This site asks a binder to satisfy two kinds of chemistry at once: a cluster of charged and polar side chains, and a largely nonpolar helical surface beside it. The target is a PAP2 family phosphatase from Sphingomonas, and the binder is a nanobody, numbered sequentially along its chain. All structures and binding effects described here are computed predictions, not measurements.

Target: MAAGTMSLAMTAPANASPASWDRASSIARTGIVSFSLGLPAAKGDWSGLKQDTLALGATAVITEGLKLVSHEQRPDGSDDHSFPSGHTSISFAAAAGIEQRYGWKLGLPAHLAAAFVGLARVEANKHHLHDVVIGAAIGEAAGLLLAHKRRHAHNAPLGAGFSIVF

Starting nanobody: QVQLQESGGGLVQAGGSLRLSCAASGSIDGFEGMGWYRQAPGKQREFVAISQLGFSIYAGSVKGRFTISRDNAKNTVYLQMNSLEPEDTAVYYCNVLTDDGRYWGQGTQVTVSA

A model of the two together, with the target as the first chain:
Amino acid sequence: MAAGTMSLAMTAPANASPASWDRASSIARTGIVSFSLGLPAAKGDWSGLKQDTLALGATAVITEGLKLVSHEQRPDGSDDHSFPSGHTSISFAAAAGIEQRYGWKLGLPAHLAAAFVGLARVEANKHHLHDVVIGAAIGEAAGLLLAHKRRHAHNAPLGAGFSIVF
Amino acid sequence: QVQLQESGGGLVQAGGSLRLSCAASGSIDGFEGMGWYRQAPGKQREFVAISQLGFSIYAGSVKGRFTISRDNAKNTVYLQMNSLEPEDTAVYYCNVLTDDGRYWGQGTQVTVSA
């Protein structure tokens, strides 16, 4: 009689439960933001650090202000401060700051990670899709308006696409 | 989940000062808004101040008299209340607003005597 080898339990992927999606969204958001601040700091780009910090702060203030006045119920019923998504808005502000300052080669992966954050908020039952879409718009606008290209490392913005046509 | 512990309330004469503290623990990652609301007897709870990502917002009635500050290493927010007036008498509630939820302390009484 073979000794009972415990079969590995079928584990849901980290993305299967609302709690797992919540953790994944927080990790990704923190990673994008840390990169958006860490890269200018490592390069000695103090103007870029200031710009990205302002974009993040403005996004946070706008997002929280809207949460306090909107009174929208979350999908999981936990409170009425669903609109708009803070994870999403901050992540897109960071991604837009990266793209505006350092170009599309870093900006595109950052935006893909920010989009993942938004998806993960919906899968975590913390936000409706429109909370995420509007959160993304707030953050993107803040990054586009407050972050500017570095003169020595000028690259086309994500929406420009012109370096790739070659 | 977030757990909040408030301290620093009490009785003070008009013109005096108090400093409230609120320590947060649990699911804290530094992106949350931490701040204060207050509720006077017979009134609705009203916004006082909030700190988020190094930015601070104040209600107009307290601007210039109250200062919010935050120690991210301790996950603690402070409310320095100067030039207190009897109208500032209320229960002061710590509030943490995250993208996941909103959390309240149990409140601390501030009483300002004429």

Mutations are always in the nanobody. Each candidate is built on and compared with the reference, the best design so far.

The first candidate combines Phe31Trp in CDR1 with Asp99Phe in CDR3. Phe31 rests against target Arg29, Val33 and Ile90, while Asp99 forms salt bridges with target Lys67 and Arg121 and hydrogen bonds with His87 and His127. The modelled interface deteriorates sharply, and no reliable pose emerges. Phenylalanine cannot replace the carboxylate's interactions, a plausible cause, though the larger tryptophan may contribute.

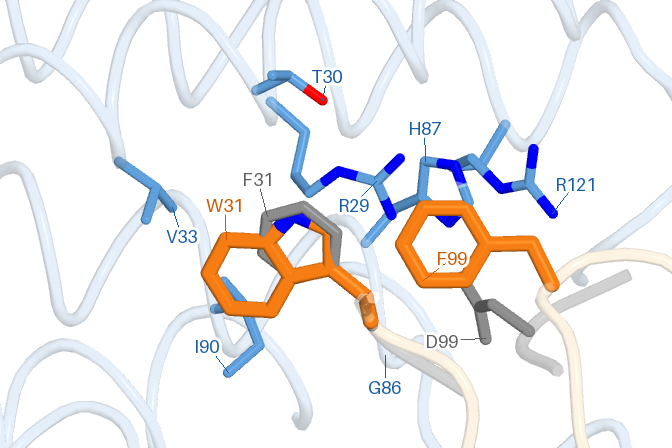
Asp99Phe and Phe31Trp overlaid on the reference pose near target Arg29, His87 and Arg121, with old side chains gray, new ones orange and target residues blue. Only one of the repeated predictions is pictured each time, with dashes for its possible hydrogen bonds; the text follows the consensus of the predictions, so the two can differ.

Next come Phe31Tyr and two CDR2 mutations, Gln52Ile and Ser56Leu. Phe31 has the contacts just described, Gln52 lies against target Ala60, and Ser56 has no lasting contact. This candidate is far less likely to bind, by the model. Its placement is too uncertain to show which mutation is responsible.

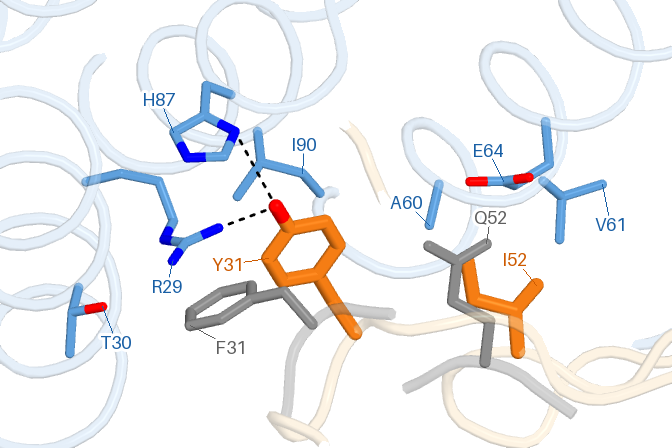
Phe31Tyr and Gln52Ile with target Arg29, Ala60, Val61 and Ile90.

Ser56Leu is then paired with Gly33Ala in CDR1 and Leu97Gly in CDR3. Ser56 is free of the target, Gly33 grazes target Glu64, and Leu97 presses on Glu64 and His81. Predicted affinity rises greatly, and all three mutations enter the reference. Ala33 now packs against Glu64, while the nanobody's Gly97 and Leu56 make no stable contact. Its Arg102 trades a hydrogen bond to target His81 for a salt bridge with Glu64 and contact with Leu68. Removing Leu97 may let the arginine reach the acid, although no mutation is tested alone.

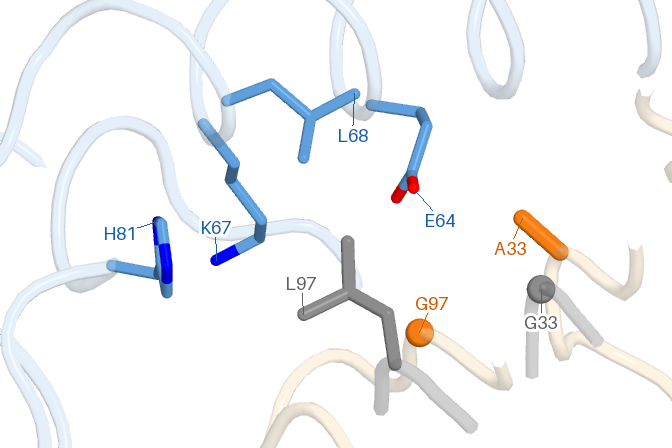
Leu97Gly and Gly33Ala with target Glu64, Lys67, Leu68 and His81.

The following candidate carries Gln52Ile and Leu53Gly, at neighboring CDR2 residues that both touch target Ala60. The modelled interaction gets stronger, so both are kept. Ile52 covers target Ala60, Val61 and Glu64, and Gly53 only brushes Gly57. The nanobody's Phe31 leaves target Arg29 and gains Leu37, Leu56 and Gly57. Isoleucine probably suits this nonpolar surface better than an amide does, while glycine seems to make room for the ring.

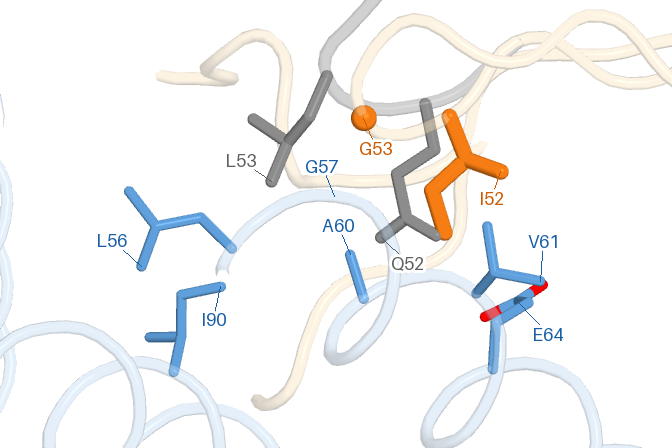
Gln52Ile and Leu53Gly with target Leu56, Gly57, Ala60 and Val61.

Glu32Asp, Gly53Leu and Gly54Val are tried together. Glu32 and Gly53 skim target Arg29 and Gly57 respectively, and Gly54 makes no regular contact. The candidate is predicted to bind more weakly. Asp32 loses touch with the target, Leu53 meets target Leu56 and Gly57, and Val54 reaches Thr53. However, the nanobody's Phe31 retreats toward Arg29 and gives up its recent gains, suggesting that leucine competes for the same space.

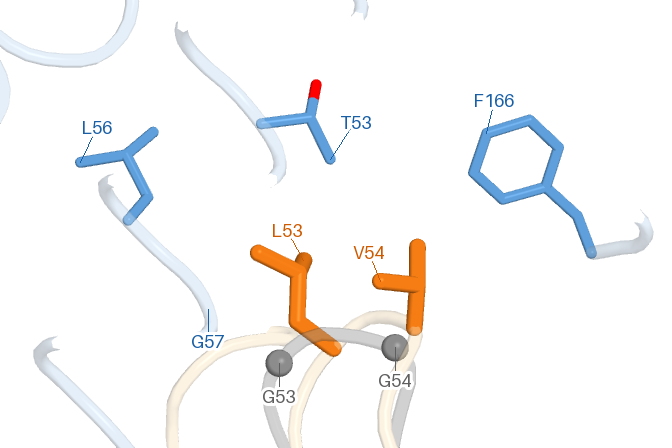
Gly53Leu and Gly54Val with target Thr53, Leu56 and Gly57.

Another candidate joins Phe31Tyr to Gly54Val. In the reference, Phe31 nestles among target Val33, Leu37, Leu56, Gly57 and Ile90, and Gly54 is unengaged. Predicted affinity falls steeply. Val54 touches target Thr53, but Tyr31 retains only Leu56 and Ile90, and the nanobody's Asp99 loses a backbone hydrogen bond to Arg121. In this arrangement, the hydroxyl may fit poorly among nonpolar neighbors.

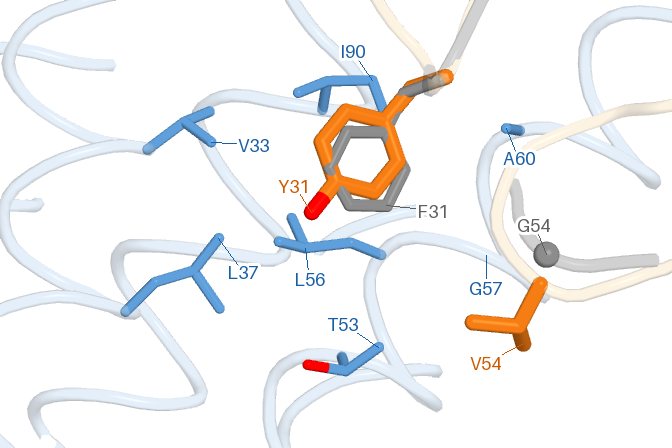
Phe31Tyr and Gly54Val with target Val33, Leu37, Thr53, Leu56 and Ile90.

Glu32Asp returns with two reversions, Ile52Gln and Gly97Leu. Glu32 is at the edge of target Arg29, Ile52 spans Ala60, Val61 and Glu64, and Gly97 has no steady partner. The modelled interaction gets much weaker, with no dependable pose. The reversions likely undo the helix packing and the space for the nanobody's Arg102, but their shares cannot be separated.

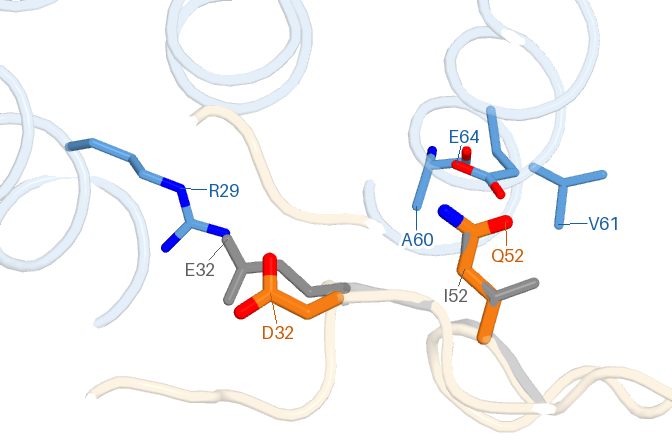
Ile52Gln and Glu32Asp overlaid on the reference pose, with target Arg29, Ala60, Val61 and Glu64.

With Ala33Tyr and Thr98Gln, the residues replaced are an alanine against target Glu64 and a CDR3 threonine in marginal contact with Arg74. By the model, binding becomes much less likely, and the nanobody has no convincing placement. A tyrosine ring could be too large where a methyl group already meets the target.

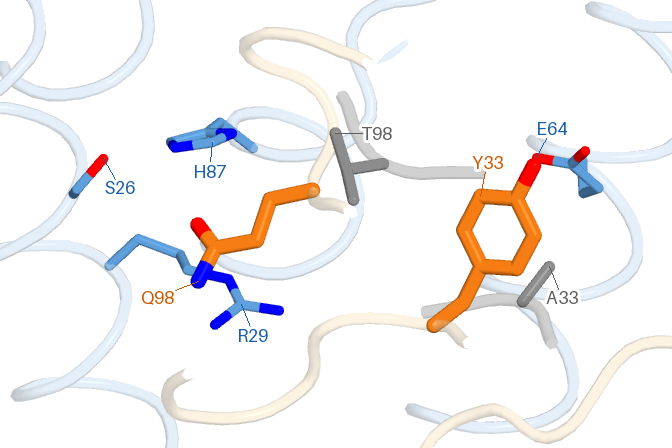
Ala33Tyr and Thr98Gln with target Ser26, Arg29, Glu64 and His87.

Phe31Tyr, Gly53Leu and Gly54Val now appear together, replacing the ring in the nonpolar patch, the glycine near target Gly57 and its unengaged neighbor. Predicted affinity is about unchanged, and the reference stays. Tyr31 hydrogen bonds to target Arg29 and packs on Val33 and Ile90, Leu53 covers Leu56 and Gly57, and Val54 grazes Thr53 and Leu54. CDR3 loses some contacts. Leucine may steer the ring toward a partner for its hydroxyl, which would make tyrosine's cost depend on its neighbors.

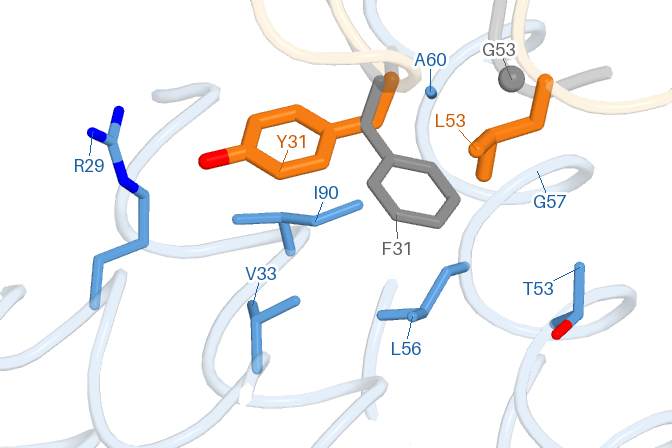
Phe31Tyr and Gly53Leu with target Arg29, Val33, Leu56 and Gly57.

Gly53Leu and Gly54Val are then tested by themselves, at the same glycines with little or no target contact. The modelled interface deteriorates. Leu53 lies on target Leu56 and Ala60, Val54 touches Thr53, and the nanobody's Phe31 again abandons Leu37, Leu56 and Gly57. Unlike tyrosine, the displaced phenylalanine has no hydroxyl to offer Arg29, which may explain the difference.

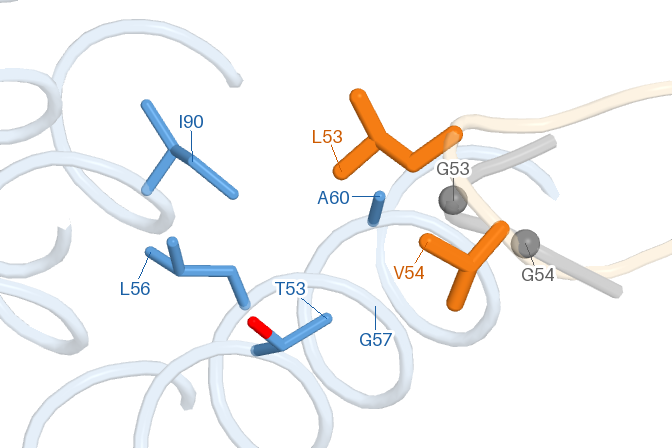
Gly53Leu and Gly54Val with target Thr53, Leu56 and Ala60.

The next combination is Gly53Asn, Thr98Ser and Arg102Ile. Gly53 and Thr98 lightly touch target Gly57 and Arg74, whereas Arg102 pairs with Glu64 and leans on Leu68 and His81. Predicted affinity drops far, and the nanobody adopts a different pose. Asn53 is now near target Lys50, the backbone of Ser98 bonds to target Arg101, and Ile102 sits on Lys43 and Asp45. Losing the salt bridge plausibly helps dislodge it.

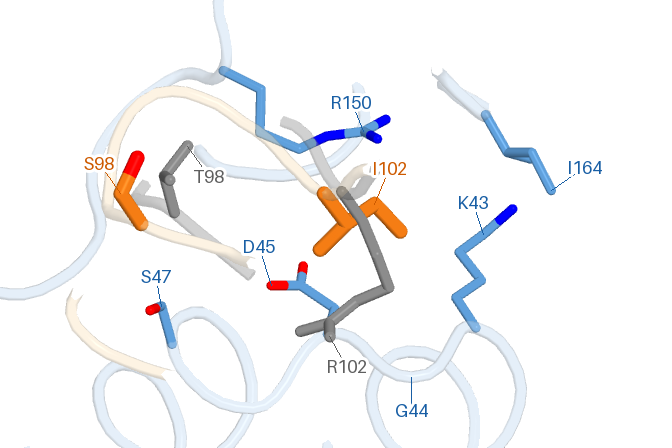
Arg102Ile and Thr98Ser, with the reference nanobody overlaid on the new pose, near target Lys43, Gly44 and Asp45.

Phe31Ala, Asp100Gly and Arg102Asn replace the ring in the nonpolar patch, an aspartate and the arginine paired with target Glu64. That CDR3 aspartate bridges to target Arg121 and contacts Lys126, though it also lies near the like-charged Asp22. This candidate is predicted to bind far more weakly and has no trustworthy pose. Ring packing and charge pairing are removed together, so any of the mutations could be decisive.

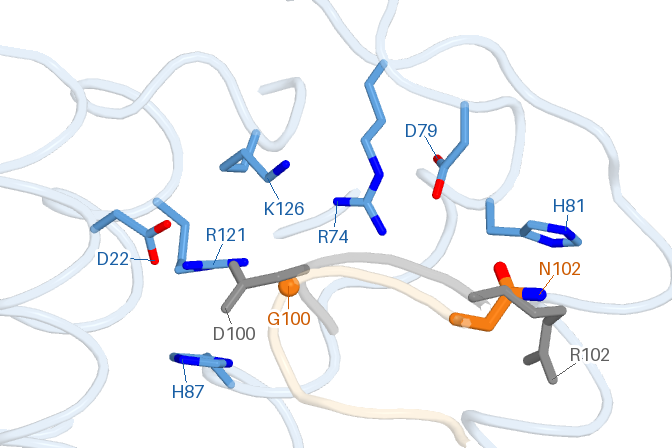
Arg102Asn and Asp100Gly overlaid on the reference pose, with target Asp22, His81, Arg121 and Lys126.

Gly30Ile accompanies Gly53Leu in another candidate. Gly30, in CDR1, has no consistent target contact, and Gly53 just reaches target Gly57. The modelled interface deteriorates badly. Ile30 finds no partner, Leu53 touches target Ala60, and the nanobody's Phe31 shifts back toward Arg29. The contacts do not explain the size of the loss, though replacing Gly30 might strain the loop.

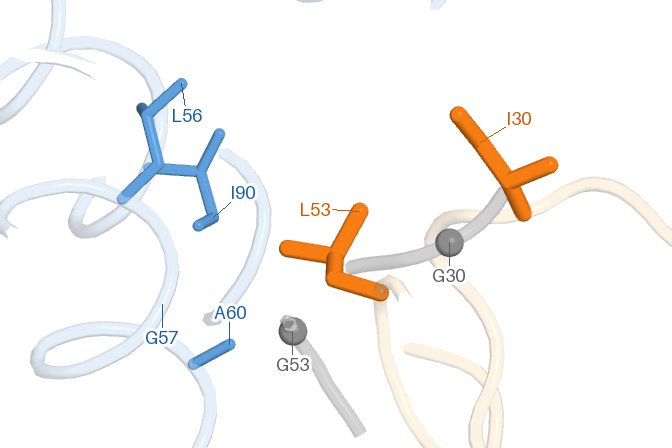
Gly53Leu and Gly30Ile with target Leu56, Gly57, Ala60 and Ile90.

Ile52Trp, Gly53Gln and Asp100Ser alter the isoleucine on target Ala60, Val61 and Glu64, the glycine beside Gly57, and the aspartate paired with Arg121. The model finds binding far less likely and settles on no clear pose. Crowding at the helix and the lost charge are both possible causes.

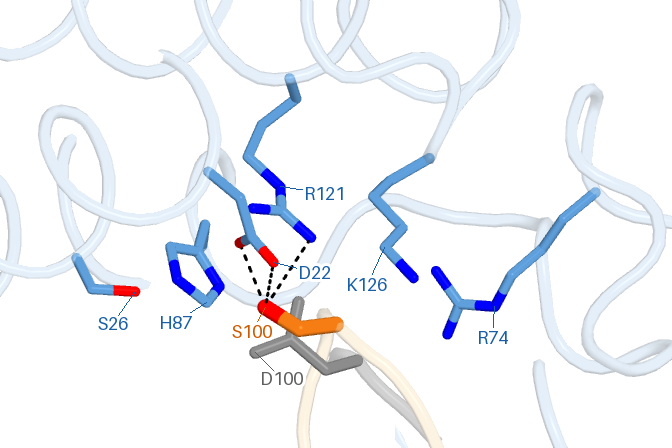
Asp100Ser with target Asp22, Arg121 and Lys126.

Ile52Leu, Phe55Pro and Asp100Arg change the same isoleucine and aspartate, plus a CDR2 ring lying on target Gly57 and Val61. Predicted affinity falls heavily, again without a credible pose. Proline removes the ring and constrains the backbone, while arginine would bring positive charge toward target Arg121 and Lys126. Either could matter, so this says little about leucine.

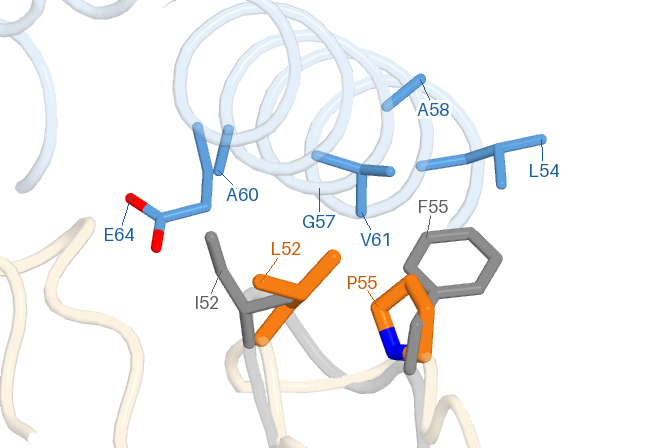
Phe55Pro and Ile52Leu overlaid on the reference pose, with target Gly57, Ala60, Val61 and Glu64.

The best design overall carries Gly33Ala, Gln52Ile, Leu53Gly, Ser56Leu and Leu97Gly. Its interface is modelled with confidence, and it is predicted to bind much more tightly than the starting nanobody.

Final nanobody: QVQLQESGGGLVQAGGSLRLSCAASGSIDGFEAMGWYRQAPGKQREFVAISIGGFLIYAGSVKGRFTISRDNAKNTVYLQMNSLEPEDTAVYYCNVGTDDGRYWGQGTQVTVSA

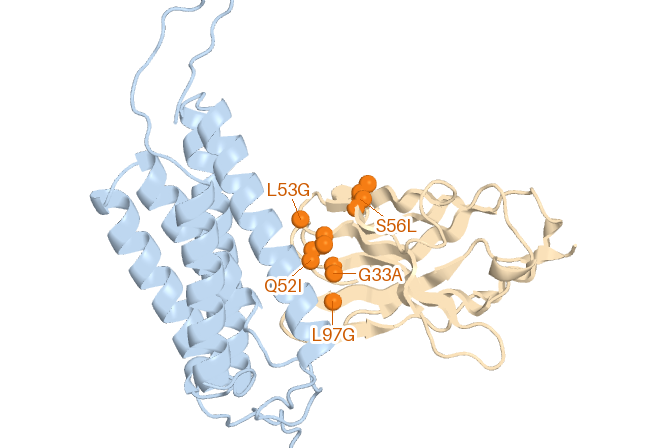
The final complex, with the target pale blue, the nanobody pale orange and side chains that differ from the start as orange spheres.

For the target's polar cluster, the predictions favor acidic side chains at nanobody positions 99 and 100, facing target Lys67, Arg121 and the nearby histidines. Nanobody Asp29 pairs with target Arg29, though it is never varied, and nanobody Arg102 pairs with Glu64. For the helical surface, they favor nanobody Phe31 in the patch around target Val33, Leu37 and Ile90, with Ile50, Ile52 and Phe55 along the stretch from target Gly57 to Glu64.

Small residues appear to make those contacts possible: alanine at nanobody position 33 and glycine at 53 and 97. Since mutations come in groups, these individual preferences remain inferences. The predictions argue against removing the CDR3 charges, enlarging Ala33, or adding bulk that pushes Phe31 out of its patch without a compensating interaction.